Engineer: The target is fructose PTS transporter subunit IIA from Bacilli: MLEAQNILLGLHADSQERVIRAVVQRASEIGKINDVEKTIQAVLDREQESTTGFGKGVAIPHGKTDGVKEPVLMFAKLASAVEWKSLDDQPVDMLFMILVPDTAQSEHLQILAKLARRLMHQDFVDHLRDANSAESITSYIQEQLA

The starting antibody Fv is: VH: QVQLQESGPGLVKPSETLSLTCTVSGFSVSFYLLHWVRQAPGKGLEWLGVILIPDITDYNTPFTSRLTISVDTSKNQFSLKLSSVTAADTAVYYCARLLSSGGLHWGQGTLVTVSS VL: EIVLTQSPDFQSVTPKEKVTITCRASQSVSSYLHWYQQKPDQSPKLLIKHATTLQSGIPSRFSGSGSGTDFTLTINSLEAEDAATYYCQQSYVTPFTFGQGTKLEIK

Computed backbone of the complex, before any changes:
């Protein structure tokens, strides 16, 4: 589900919407998206229900739509922290984006649950913030979510 | 302004299930970082657990078999159930919301007494 | 799990004195250590977040310092209304844990 091509480092964007757009466009570039704009809107609609800001500078934007071809997990480190509106005291500089087709039910929920639990642990967040290569990040996440 | 308010029965019989509701205003419960903490009379604070996303929770080890935290998005509420209670479960129960800095914003608390 | 040990457990203090309360963690919590004030029959109130940041609306006589394993809450020029129990809490890893509390009383 997560490979080195799914990792974006130094992503430059100046708003939540631009971050979401950039990450969905990269998911499309790796062949996971049927309809980019529909997918972006699904993630934005989900964000409007409630913030996906976990705190500690981390967010987990996500969307479920037939605009997604295959389940995909993206990870991004932002060049500059971006305001992630509503309940979060801190801007976001790292995110996991989870995109699934309308037909996906349970196969990705185990990964989401493990990820949500790991994000409560600061050592996981700190390791990802300090890591500098897509390969080391991929290996670490695979080890931690095993 | 964000506010959390606990409600539920103040008296629960041993072996039964303690059930509490947290009613929230100023934010939606359809997410994350919703906590329960308790304080036995004259004692310190004990973190019970958190609901992270629907049906996905992280409970403190002593409570993993007895505790359920759940969300009712239609009522903007989340709840706690603690099964098989004993007198040791007598406490003030707080709902709380995690802030991005890691600190908690607390409800008012409600005393639950477990007694025959 | 991370154990937080506060010192002292209890202190009787004179108004306008400086009060120092310590919290020691059994392992590093970086700066994810928070301080709460709890008055009788009230819920805890956040004073200091992220080791050093004063919460909005809290008087400037409160300050926090430290990182890693050793943290301090300081009350410069104690006032009578500061009589309360004070708790540290870590959010570095779950389960979240609290110190045992430090009760301050006014002489």
């Amino acid at each position: 589900m997560l490979e080195a091509q799914n990792i974006l480092l130094g992503l430059h964007a100046d708003s939540q919407e631009r971050v979401i757009r950039a990450v969905v466009q990269r998911a499309s570039e790796i062949g996971k998206i049927n309809d980019v704009e529909k997918t972006i809107q699904a993630v934005l609609d989900r964000e409007q229900e409630s913030t996906t800001g976990f705190g500690k500078g981390v967010a987990i934007p996500h969307g479920k739509t037939d605009g997604v071809k295959e389940p995909v997990l993206m990870f991004a480190k932002l060049a500059s922290a971006v305001e992630w509106k509503s309940l979060d005291d801190q801007p976001v500089d790292m995110l996991f984006m989870i995109l699934v087709p309308d037909t996906a039910q349970s196969e990705h929920l185990q990964i989401l649950a493990k990820l949500a639990r790991r994000l409560m642990h600061q050592d996981f967040v700190d390791h990802l913030r300090d890591a500098n290569s897509a390969e080391s990040i991929t290996s670490y996440i695979q080890e931690q979510l095993a | 302004q964000v506010q959390l308010q606990e409600s539920g029965p103040g008296l629960v019989k041993p072996s039964e299930t303690l059930s509490l509701t947290c009613t929230v205003s100023g934010f939606s419960v359809s997410f994350y970082l919703l906590h329960w903490v308790r304080q036995a009379p004259g004692k310190g604070l004990e973190w019970l657990g958190v609901i992270l996303i629907p049906d996905i929770t992280d409970y403190n080890t002593p409570f993993t078999s007895r505790l359920t935290i759940s969300v009712d998005t239609s009522k903007n509420q989340f709840s706690l159930k603690l099964s098989s209670v004993t007198a040791a479960d007598t406490a003030v129960y707080y709902c709380a919301r995690l802030l991005s800095s890691g600190g908690l914003h607390w409800g008012q608390g409600t005393l639950v007494t477990v007694s025959s | 799990e991370i154990v937080l040990t506060q010192s002292p457990d209890f202190q009787s203090v004179t108004p306008k004195e400086k009060v120092t309360i310590t919290c020691r963690a059994s392992q590093s919590v970086s700066s994810y250590l928070h301080w709460y004030q709890q008055k009788p029959d009230q819920s805890p109130k956040l004073l200091i977040k992220h080791a050093t940041t004063l919460q909005s609306g809290i008087p400037s006589r409160f300050s926090g310092s430290g990182s890693g394993t050793d943290f301090t809450l300081t009350i410069n020029s104690l006032e009578a209304e500061d009589a309360a129990t004070y708790y540290c809490q870590q959010s570095y890893v779950t389960p979240f844990t609290f110190g045992q509390g430090t009760k301050l009383e006014i002489k």

Analyst: All structures and binding outcomes here are computed predictions, not measurements.

Engineer: Numbering each chain sequentially, with H: for heavy, L: for light and no prefix for the target, how does I to W at position H:56 change affinity?

Analyst: It probably lowers it sharply. H:I56 in CDR-H2 rests against helical A113, and the variant cannot be placed reliably, so the indole may be too bulky there. The starting design remains the incumbent.

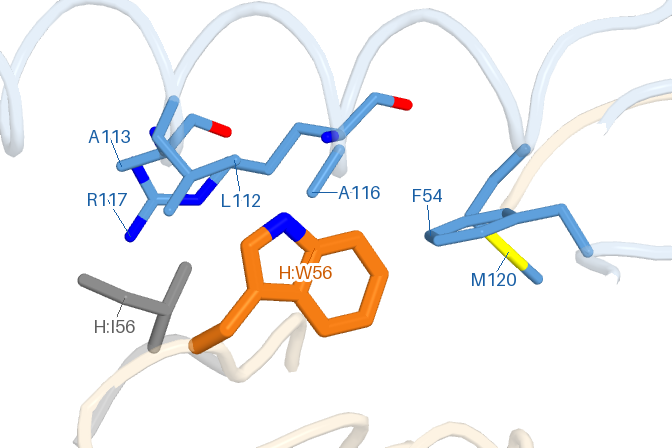
I to W at position H:56, overlaid on the earlier pose, with the old side chain gray, the new orange, and target F54, L112, A113, A116, R117 and M120 blue. The close-ups each come from a single predicted structure, whose polar contacts are dashed; the text goes by what most predictions agree on, which may be fewer bonds.

Engineer: With F to Y at position H:31 and V to S at position L:93, is binding tighter or looser?

Analyst: Tighter, the prediction says, and both edits carry forward. The H:31 ring moves from S50 to L87, while serine keeps valine's contact with H121. L:Y32 loses its hydrogen bond to Q122. Added hydroxyls may suit these target loops, but neither edit can be credited alone.

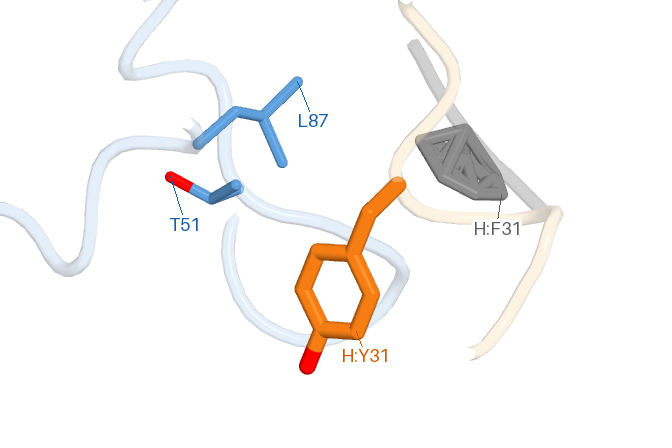
F to Y at position H:31 near T51 and L87, with the old binder overlaid on the new pose.

Engineer: How does Y to R at position L:32 affect the favourability of binding?

Analyst: It is predicted to go down. Arginine keeps tyrosine's packing against Q122 and adds a hydrogen bond, but brings positive charge near K56. Repulsion may outweigh the gain. H:Y31 also leaves L87, and L:T94 loses its hydrogen bond to H121.

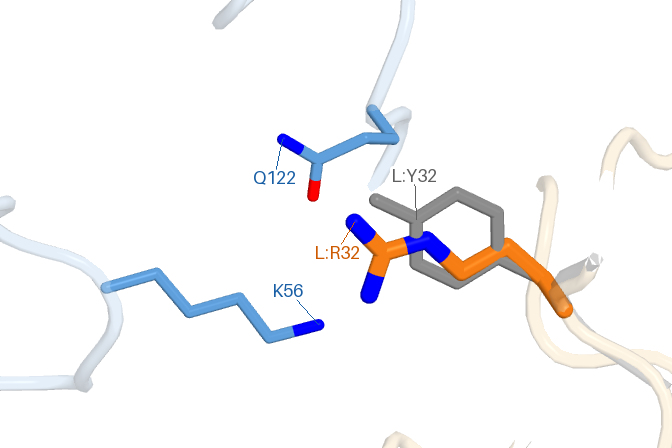
Y to R at position L:32 near K56 and Q122, with the old binder overlaid on the new pose.

Engineer: Is L to E at position H:33, with S to I at position L:91, bad news for binding?

Analyst: Yes, very bad in the prediction, with no dependable bound arrangement. H:L33 lies against L87, and L:S91 only grazes K56. A carboxylate beside leucine could be costly, though isoleucine may also crowd the interface.

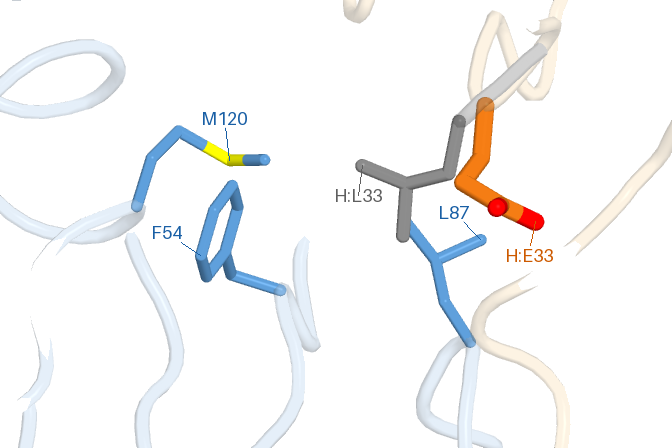
L to E at position H:33, with target F54, L87 and M120.

Engineer: How do L to R at position H:52 and I to L at position H:53 change affinity?

Analyst: They probably lower it greatly. In the incumbent, H:L52 nestles among F54, A116, R117 and M120, while H:I53 meets L112 and A116. The variant's placement is uncertain, but arginine plausibly clashes with a largely hydrophobic patch bordered by positive R117.

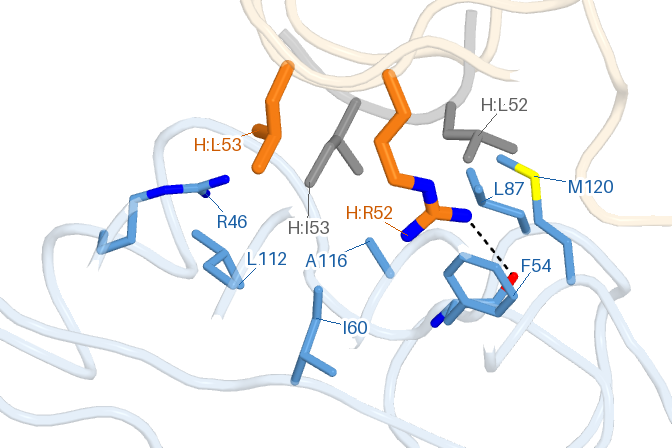
L to R at position H:52 and I to L at position H:53, with target R46, F54, I60, L87, L112, A116 and M120.

Engineer: Do Y to R at position L:92 and S to L at position L:93 tighten or loosen binding?

Analyst: They are expected to loosen it considerably. L:Y92 makes a backbone hydrogen bond with Q122 and lies against Q122 and D123, while L:S93 touches H121. No convincing complex emerges, so either edit could be disturbing this stretch of CDR-L3.

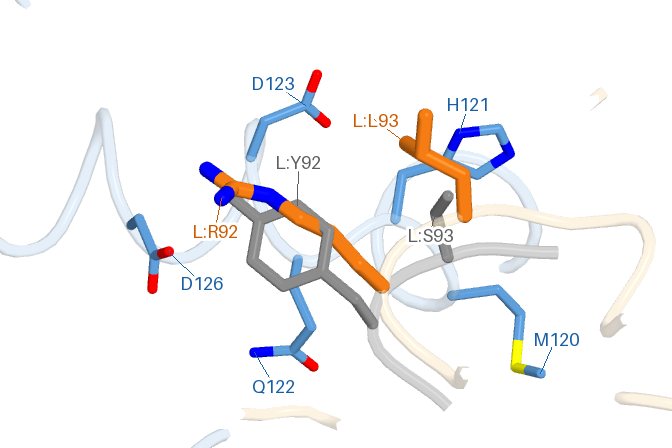
Y to R at position L:92 and S to L at position L:93, with target M120, H121, Q122, D123 and D126.

Engineer: What does Y to S at position L:32 do to the favourability of binding?

Analyst: It falls in the prediction. Serine hardly reaches Q122, which tyrosine leans against. Together with the arginine result, this suggests the position prefers a large, uncharged side chain.

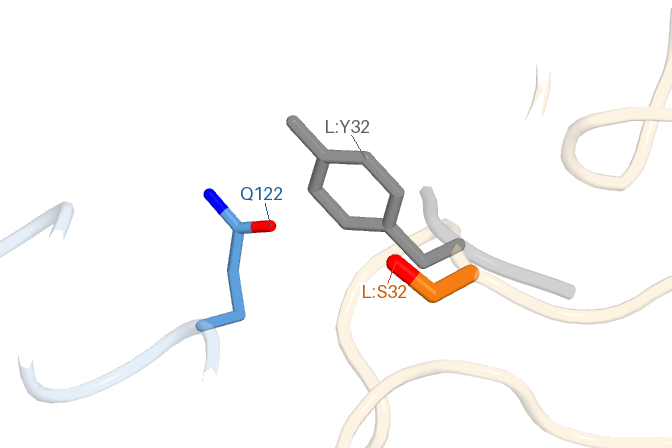
Y to S at position L:32, with target Q122.

Engineer: Are L to V at position H:52 and S to R at position H:100 bad news?

Analyst: Yes, predicted binding is far weaker, and its geometry is unresolved. Valine may underfill leucine's place between F54 and the target helix. H:S100 touches D88, where arginine might seem attractive, but any benefit fails to rescue the pair.

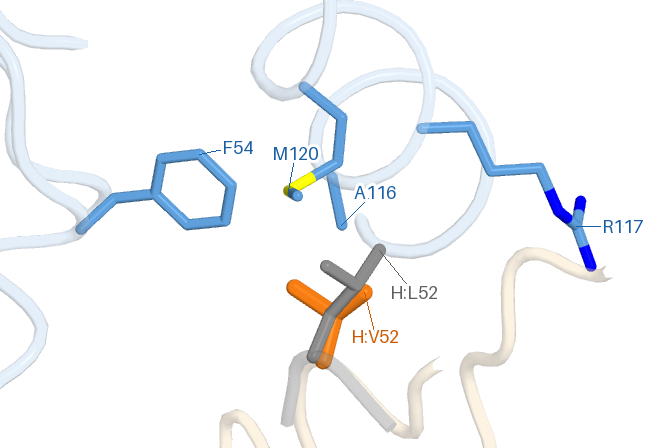
L to V at position H:52, with target F54, A116, R117 and M120.

Engineer: How does Y to L at position L:92 alone change affinity?

Analyst: It probably lowers it steeply, leaving no trustworthy pose. Leucine has the same backbone groups to offer Q122, so the likely problem is replacing the flat ring that lies along Q122 and D123.

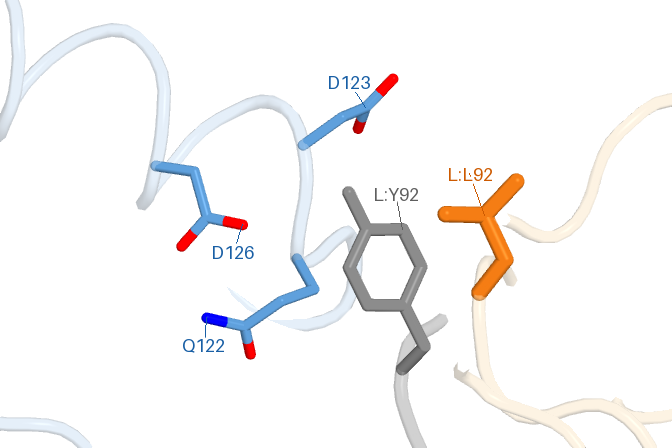
Y to L at position L:92, with target Q122, D123 and D126.

Engineer: With Y to H at position H:32 and T to V at position L:94, is binding tighter or looser?

Analyst: Much looser, as modelled, with no settled placement. H:Y32 only brushes L87, whereas L:T94 packs against M120, bonds to its backbone and hydrogen-bonds to H121. Valine has threonine's shape without its hydroxyl, making it the likelier cause, though the pairing leaves that open.

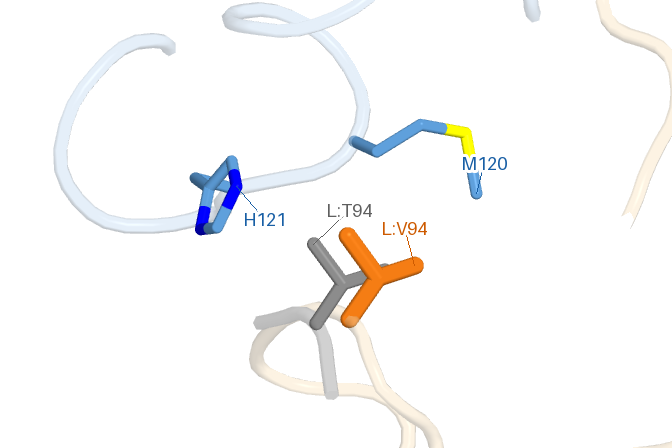
T to V at position L:94, with target M120 and H121.

Engineer: How do T to I at position H:57 and S to N at position L:93 affect the favourability of binding?

Analyst: It is computed to drop a long way. H:T57 bonds to R117 through its backbone, and L:S93 sits against H121. Both contacts could in principle survive, and without a reliable structure for the variant, the loss is unexplained.

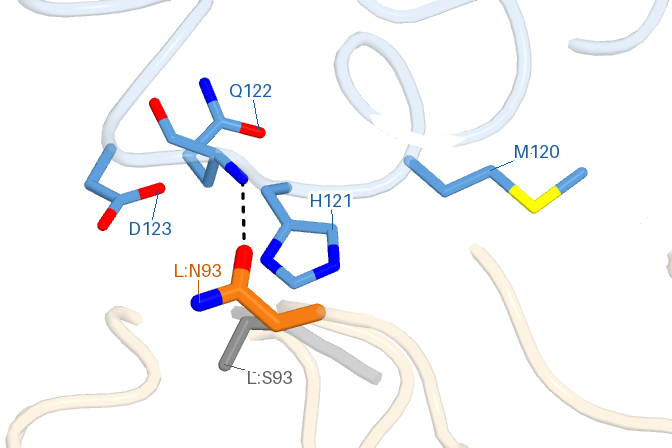
S to N at position L:93, with target M120, H121, Q122 and D123.

Engineer: Is Y to V at position L:92 bad news?

Analyst: Yes, predicted binding weakens. Valine keeps the backbone hydrogen bond with Q122 but loses the packing against Q122 and D123, again suggesting that the ring matters. The contacts do not show why leucine costs more.

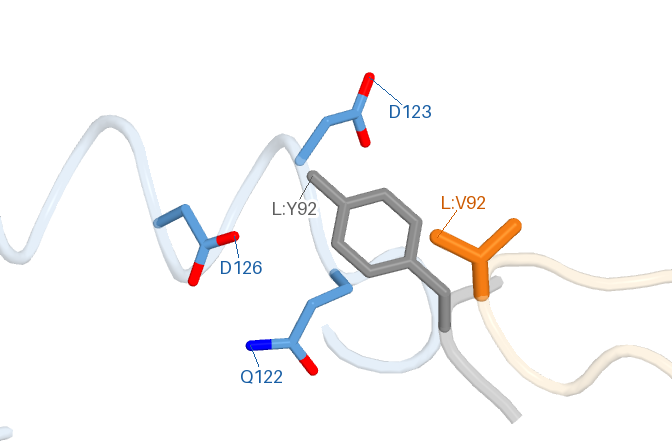
Y to V at position L:92, with target Q122, D123 and D126.

Engineer: How do L to N at position H:33 and S to T at position H:101 change affinity?

Analyst: They probably lower it. Asparagine still meets L87, although its amide may be a poorer partner than leucine. Threonine skims D88 and Q90, where serine has no lasting contact. Elsewhere, the hydrogen bond from L:T94 to H121 disappears.

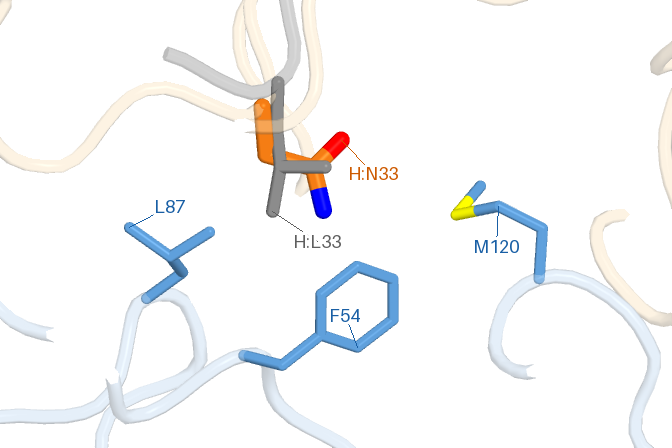
L to N at position H:33, with target F54, L87 and M120.

Engineer: Do L to H at position H:33 and P to D at position H:54 tighten or loosen binding?

Analyst: They are predicted to tighten it greatly, and this variant becomes the incumbent. Histidine keeps leucine's contact with L87, adds packing against F54 and hydrogen-bonds to that residue's backbone. Where proline makes no consistent contact, aspartate forms a salt bridge with R46, hydrogen-bonds to target H62 and touches L112.

Neighbours adjust too: H:I53 trades L112 for I60, H:I56 gains L112 and A116, H:Y31 loses L87, and H:L52 loses R117. Well-matched polar partners plausibly explain the gain, but each edit's share is unknown.

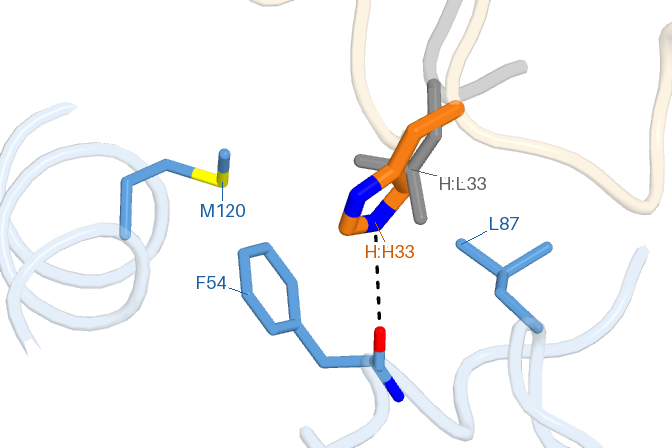
L to H at position H:33, with target F54, L87 and M120.

Engineer: How does Y to K at position H:32 affect the favourability of binding?

Analyst: It is predicted to go up, so lysine joins the incumbent. Both side chains only graze L87, and H:I56 loses its contact with L112, so the contacts do not explain the improvement.

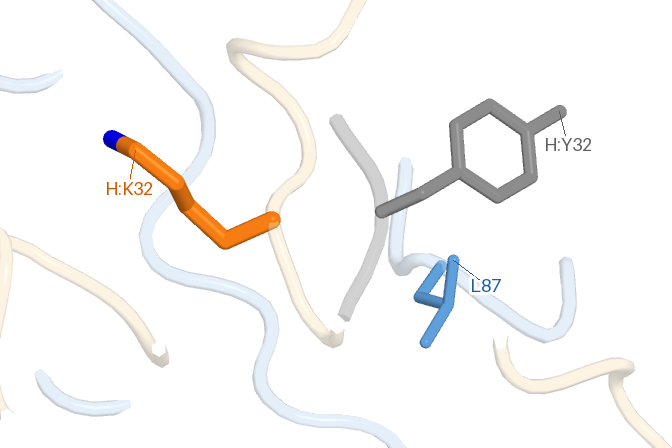
Y to K at position H:32, with target L87.

Engineer: Are S to Y at position H:30 and V to Y at position H:50 bad news?

Analyst: Yes, modelled binding is far weaker. Serine's faint contact with S50 becomes packing against S50 and T51, and valine's faint contact with M120 firms up with tyrosine. H:I56 regains L112, but L:T94 loses its packing against M120. The added bulk may displace a better-fitting contact.

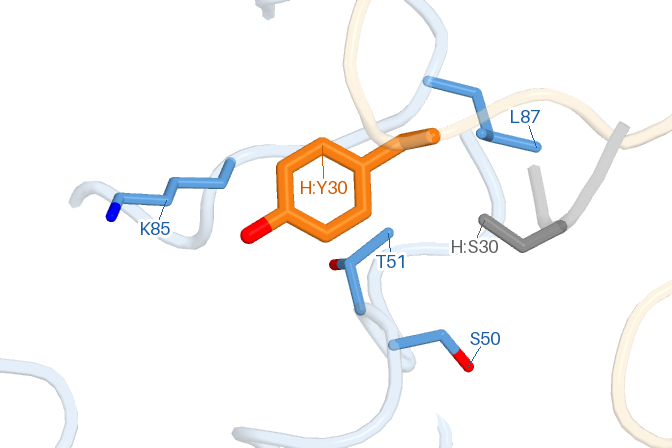
S to Y at position H:30 near S50, T51, K85 and L87, with the old binder overlaid on the new pose.

Engineer: Which design is best overall?

Analyst: The incumbent carrying H:Y31, H:K32, H:H33, H:D54 and L:S93 is predicted to bind far better than the start, with a confidently modelled interface. Its sequence is: VH: QVQLQESGPGLVKPSETLSLTCTVSGFSVSYKHLHWVRQAPGKGLEWLGVILIDDITDYNTPFTSRLTISVDTSKNQFSLKLSSVTAADTAVYYCARLLSSGGLHWGQGTLVTVSS VL: EIVLTQSPDFQSVTPKEKVTITCRASQSVSSYLHWYQQKPDQSPKLLIKHATTLQSGIPSRFSGSGSGTDFTLTINSLEAEDAATYYCQQSYSTPFTFGQGTKLEIK

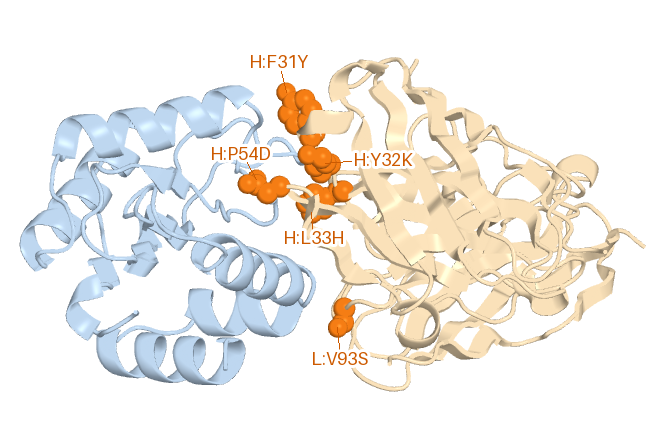
The whole final complex, with the target pale blue, the binder pale orange and side chains that differ from the start as orange spheres.

Engineer: What does this target want from a binder?

Analyst: The predictions favour medium-sized aliphatic side chains at H:52, H:53 and H:56, against F54, I60 and the helix face from A113 to M120. Beside them, they favour histidine at H:33 for the F54 backbone together with aspartate at H:54 for R46 and target H62. Lysine is preferred at H:32, for unclear reasons.

On the light chain, they favour tyrosines at L:32 and L:92 against Q122, and small hydroxyl side chains at L:93 and L:94 for H121, with L:F96 resting on M120.

They disfavour tryptophan at H:56, positive charge near K56 and removing either of those light-chain tyrosine rings. Less certainly, since these edits come in pairs, they argue against charging or shortening H:52, an acid at H:33, and extra bulk at H:30 and H:50.